# Designing a minibinder against a GST N-terminal domain-containing protein

Our target was a GST N-terminal domain-containing protein from Gammaproteobacteria, possibly one domain of a longer chain. The site was a mostly helical surface mixing hydrophobic, polar and charged side chains.

Here is the target: MITLFQYQPAFGLPNASPFCMKVEVFLKMANLDYKTKVINDPSKAPNGKLPYISDENETIADSAFILQHLTNKHKIDLNQNISDRDLAIADAVVRMLEEHYYWSLVYSRWIDERYWPATKKSFFAGLPLPLRFIIPSVARGKVKTQIFQQGTSRHNADKIYQLGIDDINTASSILADNDFIAGSEPCVHDAAIYAFLANALHPEPNTPLKEHIKHKPNLVEYCERMRTRYFS

And here is the starting binder, 79 residues long: GIKFKSEEEKAFFKYQLRNLKENLREDYEDDMEELKEDLRDTIRNTGDKEKILKLISMIILVKAVYEFLVEIIDLLLKQ

Modelled complex:
């Protein structure tokens, strides 16, 4: 039995962490049976982060290693009839979203004052006072430190969103007229790409990232295609 | 006192404290306004005495905790 340990569902998404959602999308794409378990305090998780899985008696952390483990152990092949070049391009899009675009998404949720109230409500509403203003404030401070050390917060908000918008444009151009990132059939990389795009597009707050994706019809249709195929 | 390995470490610690103080103020003000609105609505719409006393007690607690945390942060910033 596979158990996916993740944050609680939020924003009308299976998970508001795109890395957690990536693993769940992969489990659906691979047609693997699984359970989910909500972890409210990730400090005791392996490496202090979510997601992680339990697969029988094995605990695997990090979304990339989780997908590698599941692929090898359960003999999953989601990349049939796709060229090495097209898989490499899709992988590059995943890396761009996970390592570059991600910080614009983090900024929009945690730092931007316009949208922080929605994030606080979605992630911390269950806390009793006075913890409800203390714990979110501490968590937000940790995120402020992370984005500052990474370097993205050195820019003003308009420039930060332009970085994310450029990444959305790149993803849109690579998707082009294809139904999935690498062609007419989904591949393993669609798990991450859908998770990251949906995490900006689906939540109610109309951030500059969401607004920009809404004006990319191929991305909107792609997200709906993935949602319908794997989550309806 | 607090010992720092460098002036850069000291400046970064104070940066983190100022961020925490700003975050606490913003979230406290939001939660306090929600409590006060709940209190006003309870008085206006139901007059539920037990809920009114509970909301007053919570307002007092939330304010006291916030003021204490800010005082501690301000003492640390003076180091």
């Amino acid at each position: 039995m596979i158990t996916l340990f993740q944050y609680q569902p939020a924003f009308g998404l299976p998970n508001a962490s795109p890395f957690c959602m990536k693993v769940e999308v992969f489990l659906k794409m691979a047609n693997l049976d699984y359970k989910t378990k909500v972890i409210n305090d990730p400090s005791k998780a392996p490496n202090g982060k979510l997601p992680y899985i339990s697969d029988e008696n094995e605990t695997i952390a990090d979304s990339a290693f989780i997908l590698q483990h599941l692929t090898n152990k359960h003999k999953i092949d989601l990349n049939q009839n796709i060229s090495d070049r097209d898989l490499a391009i899709a992988d590059a899009v995943v890396r761009m979203l996970e390592e570059h675009y991600y910080w614009s998404l983090v900024y929009s949720r945690w730092i931007d004052e316009r949208y922080w109230p929605a994030t606080k409500k979605s992630f911390f509403a269950g806390l009793p006072l006075p913890l409800r203003f203390i714990i979110p404030s501490v968590a937000r401070g940790k995120v402020k430190t992370q984005i500052f050390q990474q370097g993205t917060s050195r820019h003003n908000a308009d420039k930060i969103y332009q970085l994310g918008i450029d990444d959305i444009n790149t993803a849109s151009s690579i998707l082009a007229d294809n139904d999935f990132i690498a062609g007419s059939e989904p591949c393993v990389h669609d798990a991450a790409i859908y998770a990251f795009l949906a995490n900006a597009l689906h939540p109610e707050p109309n951030t500059p990232l969401k607004e920009h994706i809404k004006h990319k019809p191929n991305l909107v249709e792609y997200c709906e295609r993935m949602r319908t195929r794997y989550f309806s | 006192g607090i010992k720092f390995k460098s002036e850069e470490e000291k400046a970064f610690f104070k940066y983190q404290l100022r961020n925490l103080k700003e975050n606490l103020r913003e979230d406290y003000e939001d939660d306090m306004e929600e409590l006060k609105e709940d209190l006003r609505d309870t008085i206006r719409n139901t007059g539920d005495k037990e809920k009114i006393l509970k909301l007053i007690s919570m307002i007092i607690l939330v304010k006291a905790v916030y003021e204490f945390l800010v005082e501690i942060i301000d003492l640390l910033l003076k180091q």

Every structure and every effect on binding you will meet was computed, with nothing measured. A script chose the mutations, always in the binder, and each design was compared with the best so far, which I'll call the parent.

## 1. D27K

With D27K, the predicted affinity fell. Asp27, on the binder's first helix, had formed a salt bridge with target Lys120 and hydrogen bonds with Trp116 and Ser137. The variant could not be placed reliably, but lysine facing lysine suggests repulsion.

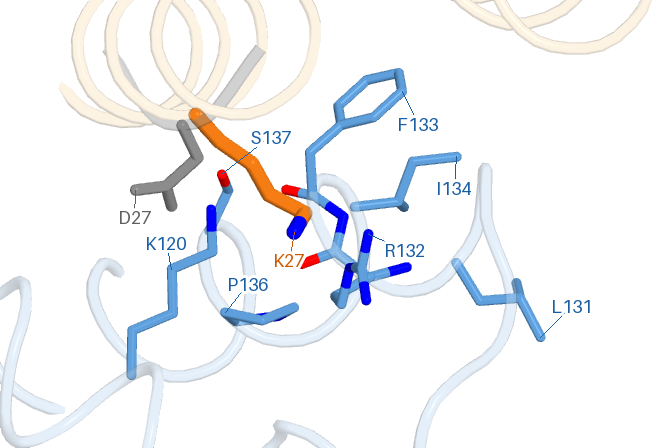
D27K laid onto the parent's pose near Lys120, Phe133 and Ser137, with the old side chain gray, the new one orange and target residues blue. The close-ups each come from a single predicted structure, whose polar contacts are dashed; the text counts only contacts that most of the models share.

## 2. E26Q + D31W

Were E26Q + D31W adopted, the model said, the target would be held more weakly. On the first helix, Glu26 had paired with target Arg140, and Asp31 with Lys120. Neither replacement could form a salt bridge, a plausible cost, though the docking was uncertain.

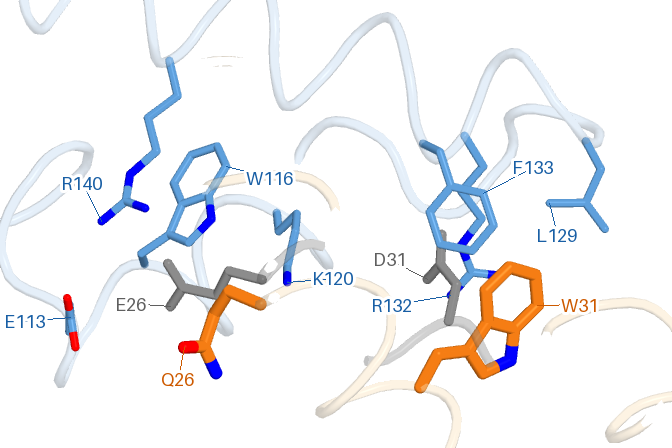
E26Q + D31W beside target Glu113, Lys120, Leu129 and Arg140.

## 3. L24V + D27E

With L24V + D27E, the binder was expected to bind about as tightly. Val24, on the first helix, still rested against target Phe133 and Ser137. Glu27 kept the Lys120 salt bridge; its hydrogen bond to Ser137 disappeared, while Val24's backbone gained one. The chemistry was largely preserved, and the parent stayed.

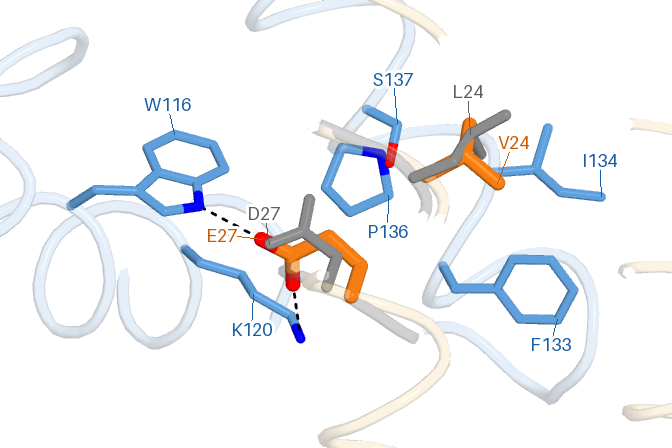
L24V + D27E near target Trp116, Lys120, Phe133 and Ser137.

## 4. E34D

Set against the parent, E34D came out equivalent in the prediction and was not kept. Glu34, on the first helix, had only grazed target Arg132, and the shorter aspartate made no lasting contact. There was apparently little to lose.

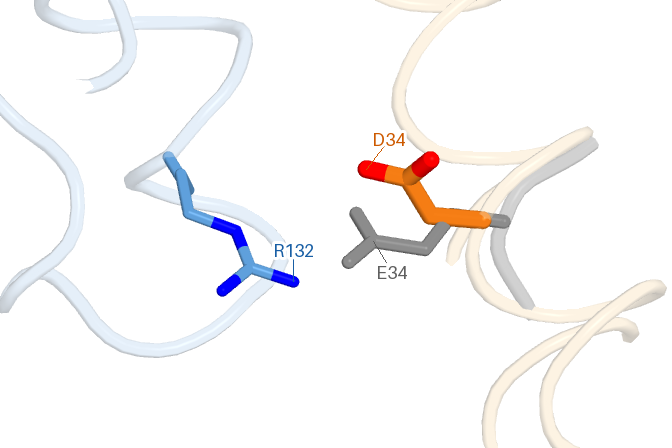
E34D near target Arg132.

## 5. L20M

My read of the prediction for L20M was a probable loss in affinity. Leu20, on the first helix, had nestled against target Ser137 and Val138. A longer, more flexible methionine may fit that spot less well, but no dependable arrangement emerged to check.

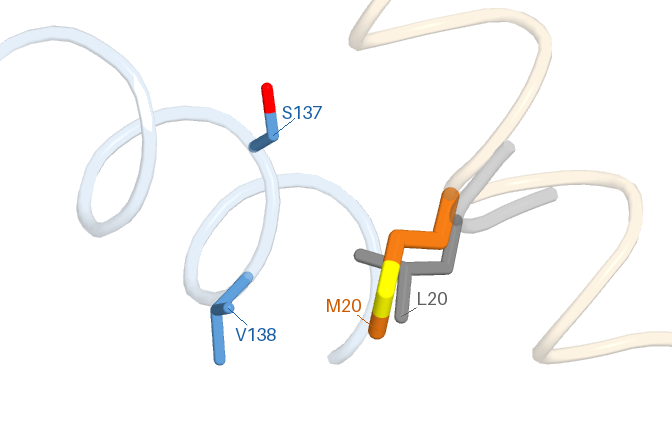
L20M beside target Ser137 and Val138.

## 6. D27M

With D27M, the computed affinity dropped, and the binder's placement became uncertain. Methionine could not reproduce aspartate's polar bonds to target Lys120 and Ser137. Since it carries no charge, I inferred that avoiding repulsion was not enough: this position seemed to need a good hydrogen-bond acceptor.

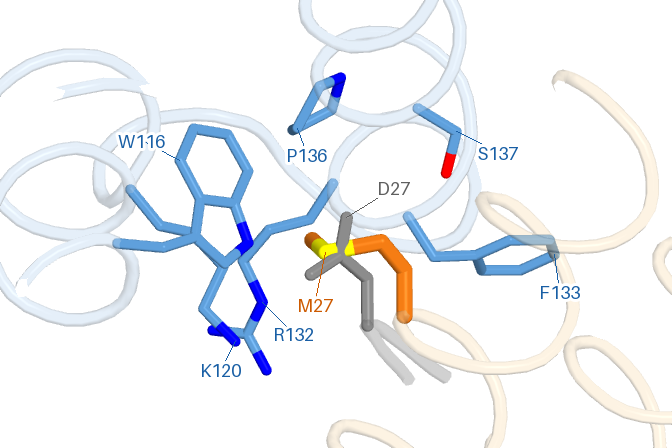
D27M near target Trp116, Lys120 and Ser137.

## 7. Y15L + L20F

Adopting Y15L + L20F was predicted to loosen the hold on the target. The first helix lost an aromatic ring against target Phe148 and gained a bulky one beside Ser137 and Val138. Either could have spoiled the packing, and the model offered no trustworthy complex.

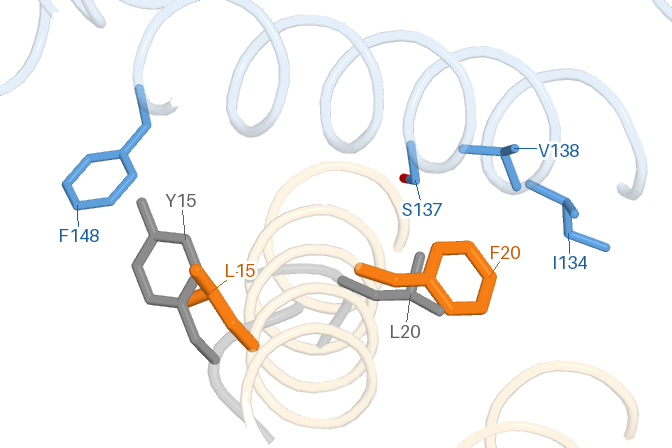
Y15L + L20F with target Ser137, Val138 and Phe148.

## 8. Y66I

With Y66I, the binder was expected to bind less tightly. Tyr66, on the second helix, had leaned on target Phe133. Isoleucine is shorter and lacks the ring, so it may have fallen short, although its position was unresolved.

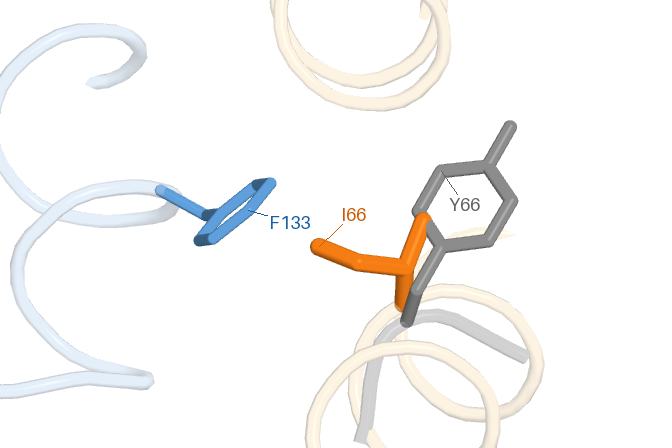
Y66I beside target Phe133.

## 9. Q16M + L24V

In the computed comparison, Q16M + L24V did worse than the parent, with no settled binding mode. Gln16, on the first helix, had only brushed target Thr145. Val24 had been tolerated earlier, which cast suspicion on Met16, but Glu27 might have compensated for the valine then.

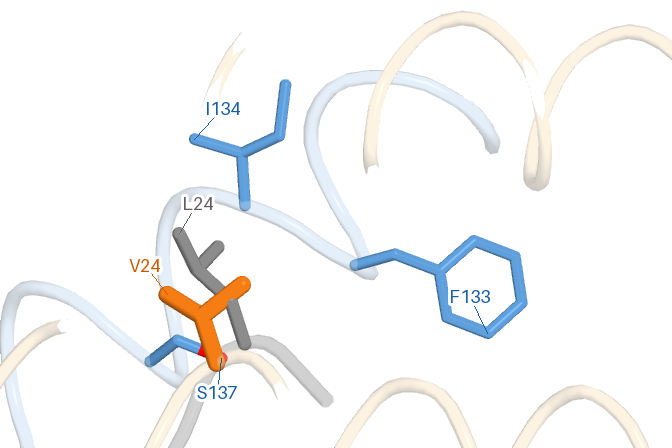
L24V near target Phe133, Ile134 and Ser137.

## 10. L24I

I read the prediction for L24I as a likely loss of affinity. Isoleucine branches nearer the backbone than leucine, which might disturb packing against target Phe133 and Ser137. Yet valine branches there too and had passed alongside Glu27, so without a credible complex the cause stayed open.

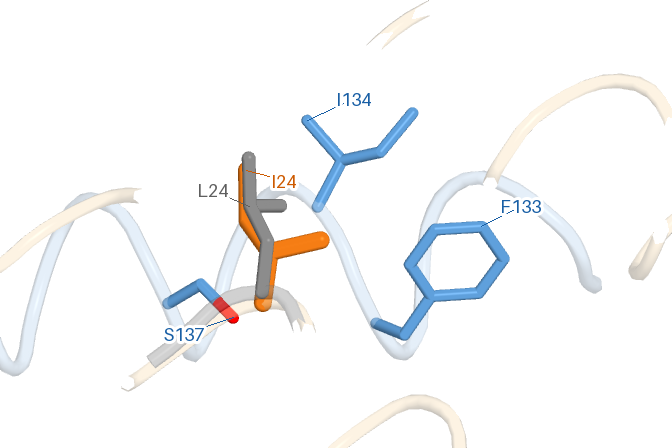
L24I near target Phe133, Ile134 and Ser137.

## 11. Q16T + V65I

With Q16T + V65I, the modelled affinity declined. Val65, on the second helix, had fitted against target Pro130 and Phe133. Isoleucine may have crowded them, or threonine may have suited the first helix poorly; the uncertain docking could not tell us.

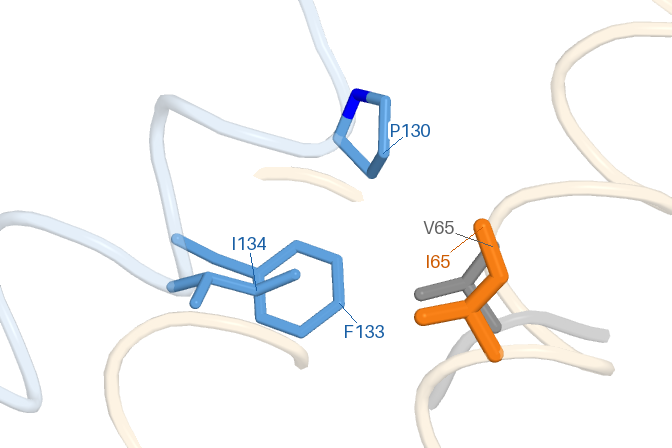
V65I beside target Pro130, Phe133 and Ile134.

## 12. F12Y + N23E

Had we taken F12Y + N23E, the predicted grip would have been weaker. On the first helix, Phe12 had touched target Thr145 and Gln149, while Asn23 hydrogen-bonded to Ser137 and Lys144. An acid ought to suit that lysine, so perhaps glutamate's length or tyrosine's hydroxyl interfered. No reliable structure settled it.

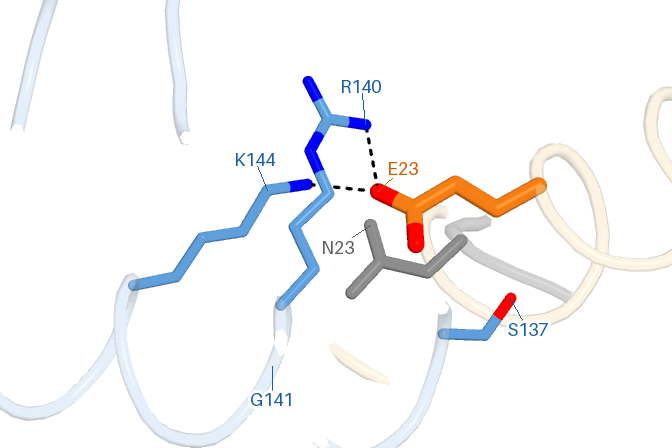
N23E near target Ser137, Arg140 and Lys144.

## 13. N23D + D31E

With N23D + D31E, the binder was expected to bind more tightly, and this became the parent. Asp23, similar in size to asparagine, formed salt bridges with target Arg140 and Lys144. The longer Glu31 paired with Arg132 instead of Lys120, still touching Leu129.

Elsewhere, binder Gln16 gained a hydrogen bond to Thr145, while Glu26 let go of Arg140 and Asp27 of Trp116. Better charge matching was the likely reason, though neither mutation could take sole credit.

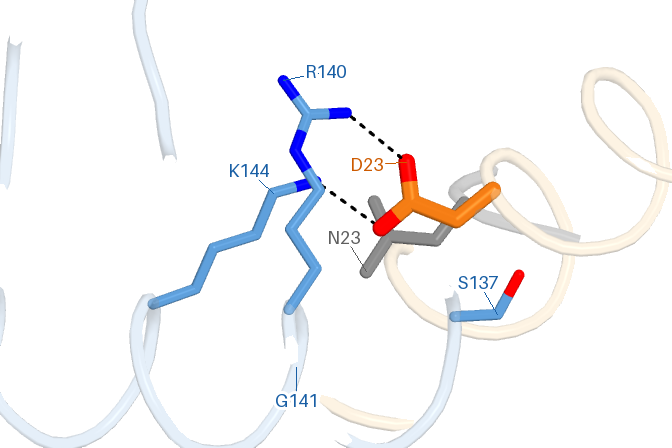
N23D near target Ser137, Arg140 and Lys144.

## 14. E31K

Against the new parent, E31K was predicted to be far worse. It replaced the acid paired with target Arg132 by a positive charge. The model could no longer seat the binder with confidence, consistent with repulsion there.

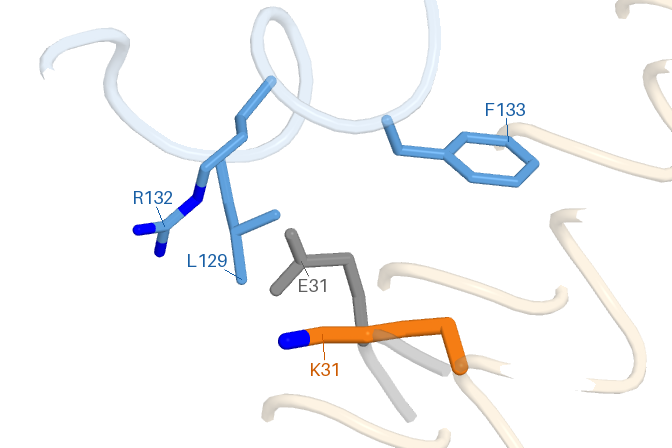
E31K beside target Leu129, Arg132 and Phe133.

## 15. F12I + D23N + E26D + L69A

My reading of the model for F12I + D23N + E26D + L69A was probably a large loss in affinity. Asn23 gave up the charge facing target Arg140 and Lys144. Smaller side chains replaced Phe12, against Phe148, and the second helix's Leu69, against Ile134, while Asp26 kept an acid near Glu113. With the complex unresolved, I could not divide the blame.

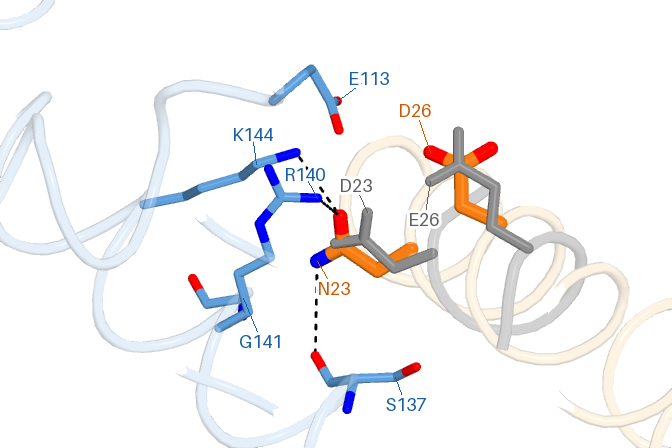
D23N + E26D near target Glu113, Arg140 and Lys144.

## 16. D23P + E31I + M58D + L69M

With D23P + E31I + M58D + L69M, the predicted affinity went down. Pro23 and Ile31 still touched the target, but their salt bridges to Arg140, Lys144 and Arg132 were gone, even as binder Glu26 regained Arg140. Proline also tends to strain a helix. On the second helix, Met69 stayed against Ile134, and Asp58 put a charge beside hydrophobic Leu129. Any of these might have contributed.

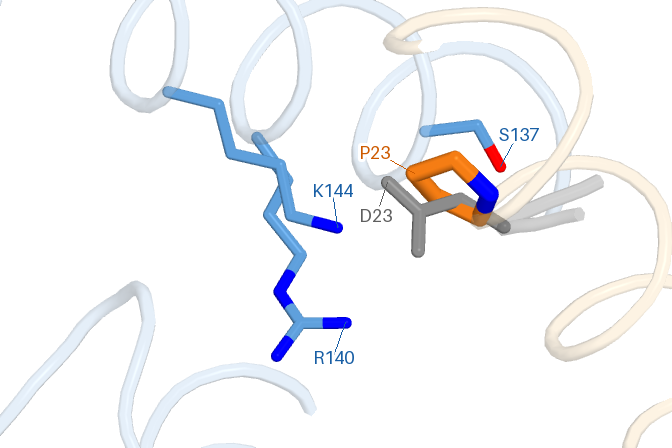
D23P near target Ser137, Arg140 and Lys144.

## 17. D27N

Adopting D27N was predicted to tighten the hold, and it became the parent. Asn27 traded the salt bridge with target Lys120 for a hydrogen bond, keeping its bond to Ser137 and its contact with Phe133.

So in this parent, polarity apparently sufficed without charge. Perhaps a neutral amide was easier to bury among the binder's nearby acids, but the contacts alone did not explain the gain.

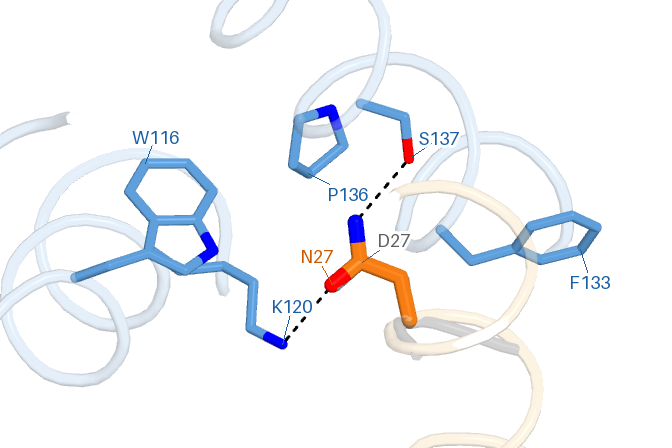
D27N near target Lys120, Phe133 and Ser137.

## 18. F12M + L61F + V62N + E67D

With F12M + L61F + V62N + E67D, the binder was expected to bind more tightly, and the mutations were carried forward. On the second helix, Phe61 packed against target Pro130, which leucine had scarcely reached. Asn62 added Pro130 to its contacts with Leu129 and Phe133, while Met58 lost touch with Leu129. Met12 kept only Phe148, and position 67 stayed clear of the target.

Aromatic rings often sit well against proline, so fuller cover of Pro130 was plausible as a cause, but no design isolated it.

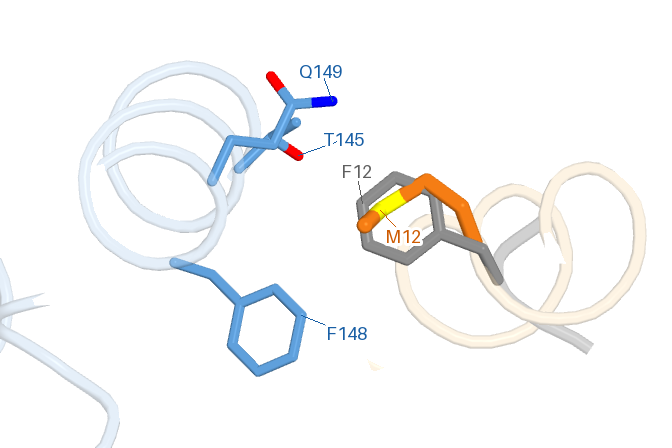
F12M near target Thr145, Phe148 and Gln149.

## What this target wants from a binder

The best design carried F12M + N23D + D27N + D31E + L61F + V62N + E67D. It was predicted to bind far better than the start, with a confidently modelled interface.

Here is its sequence: GIKFKSEEEKAMFKYQLRNLKEDLRENYEDEMEELKEDLRDTIRNTGDKEKILKLISMIIFNKAVYDFLVEIIDLLLKQ

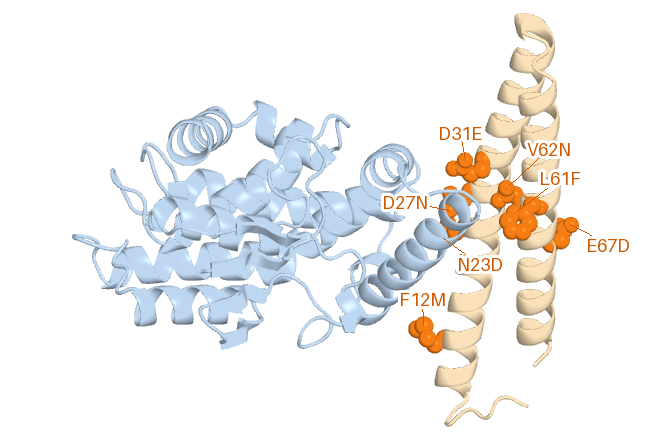
The whole final complex, target pale blue and binder pale orange, with side chains that differ from the start as orange spheres.

The predictions favored acids along the binder's first helix, facing the target's positive charges: Asp23 at Arg140 and Lys144, and Glu31 at Arg132. Asp30 also paired with Lys120, though it was never varied. At binder position 27 they favored a polar side chain reaching Lys120 and Ser137, with asparagine best.

They also favored keeping the hydrophobic cover. Binder Leu24, Tyr28 and Tyr66 gathered around target Phe133, with Leu20 on Val138 and Leu69 on Ile134. Binder Phe61, Asn62 and Val65 covered Pro130, and Met12 and Tyr15 met Phe148, although support for these came only from combined mutations.

What they disfavored was lysine at binder position 27 or 31, methionine at 27, and even modest hydrophobic swaps such as L20M, L24I and Y66I. At this site, the model appeared to care about a side chain's shape as well as its chemistry.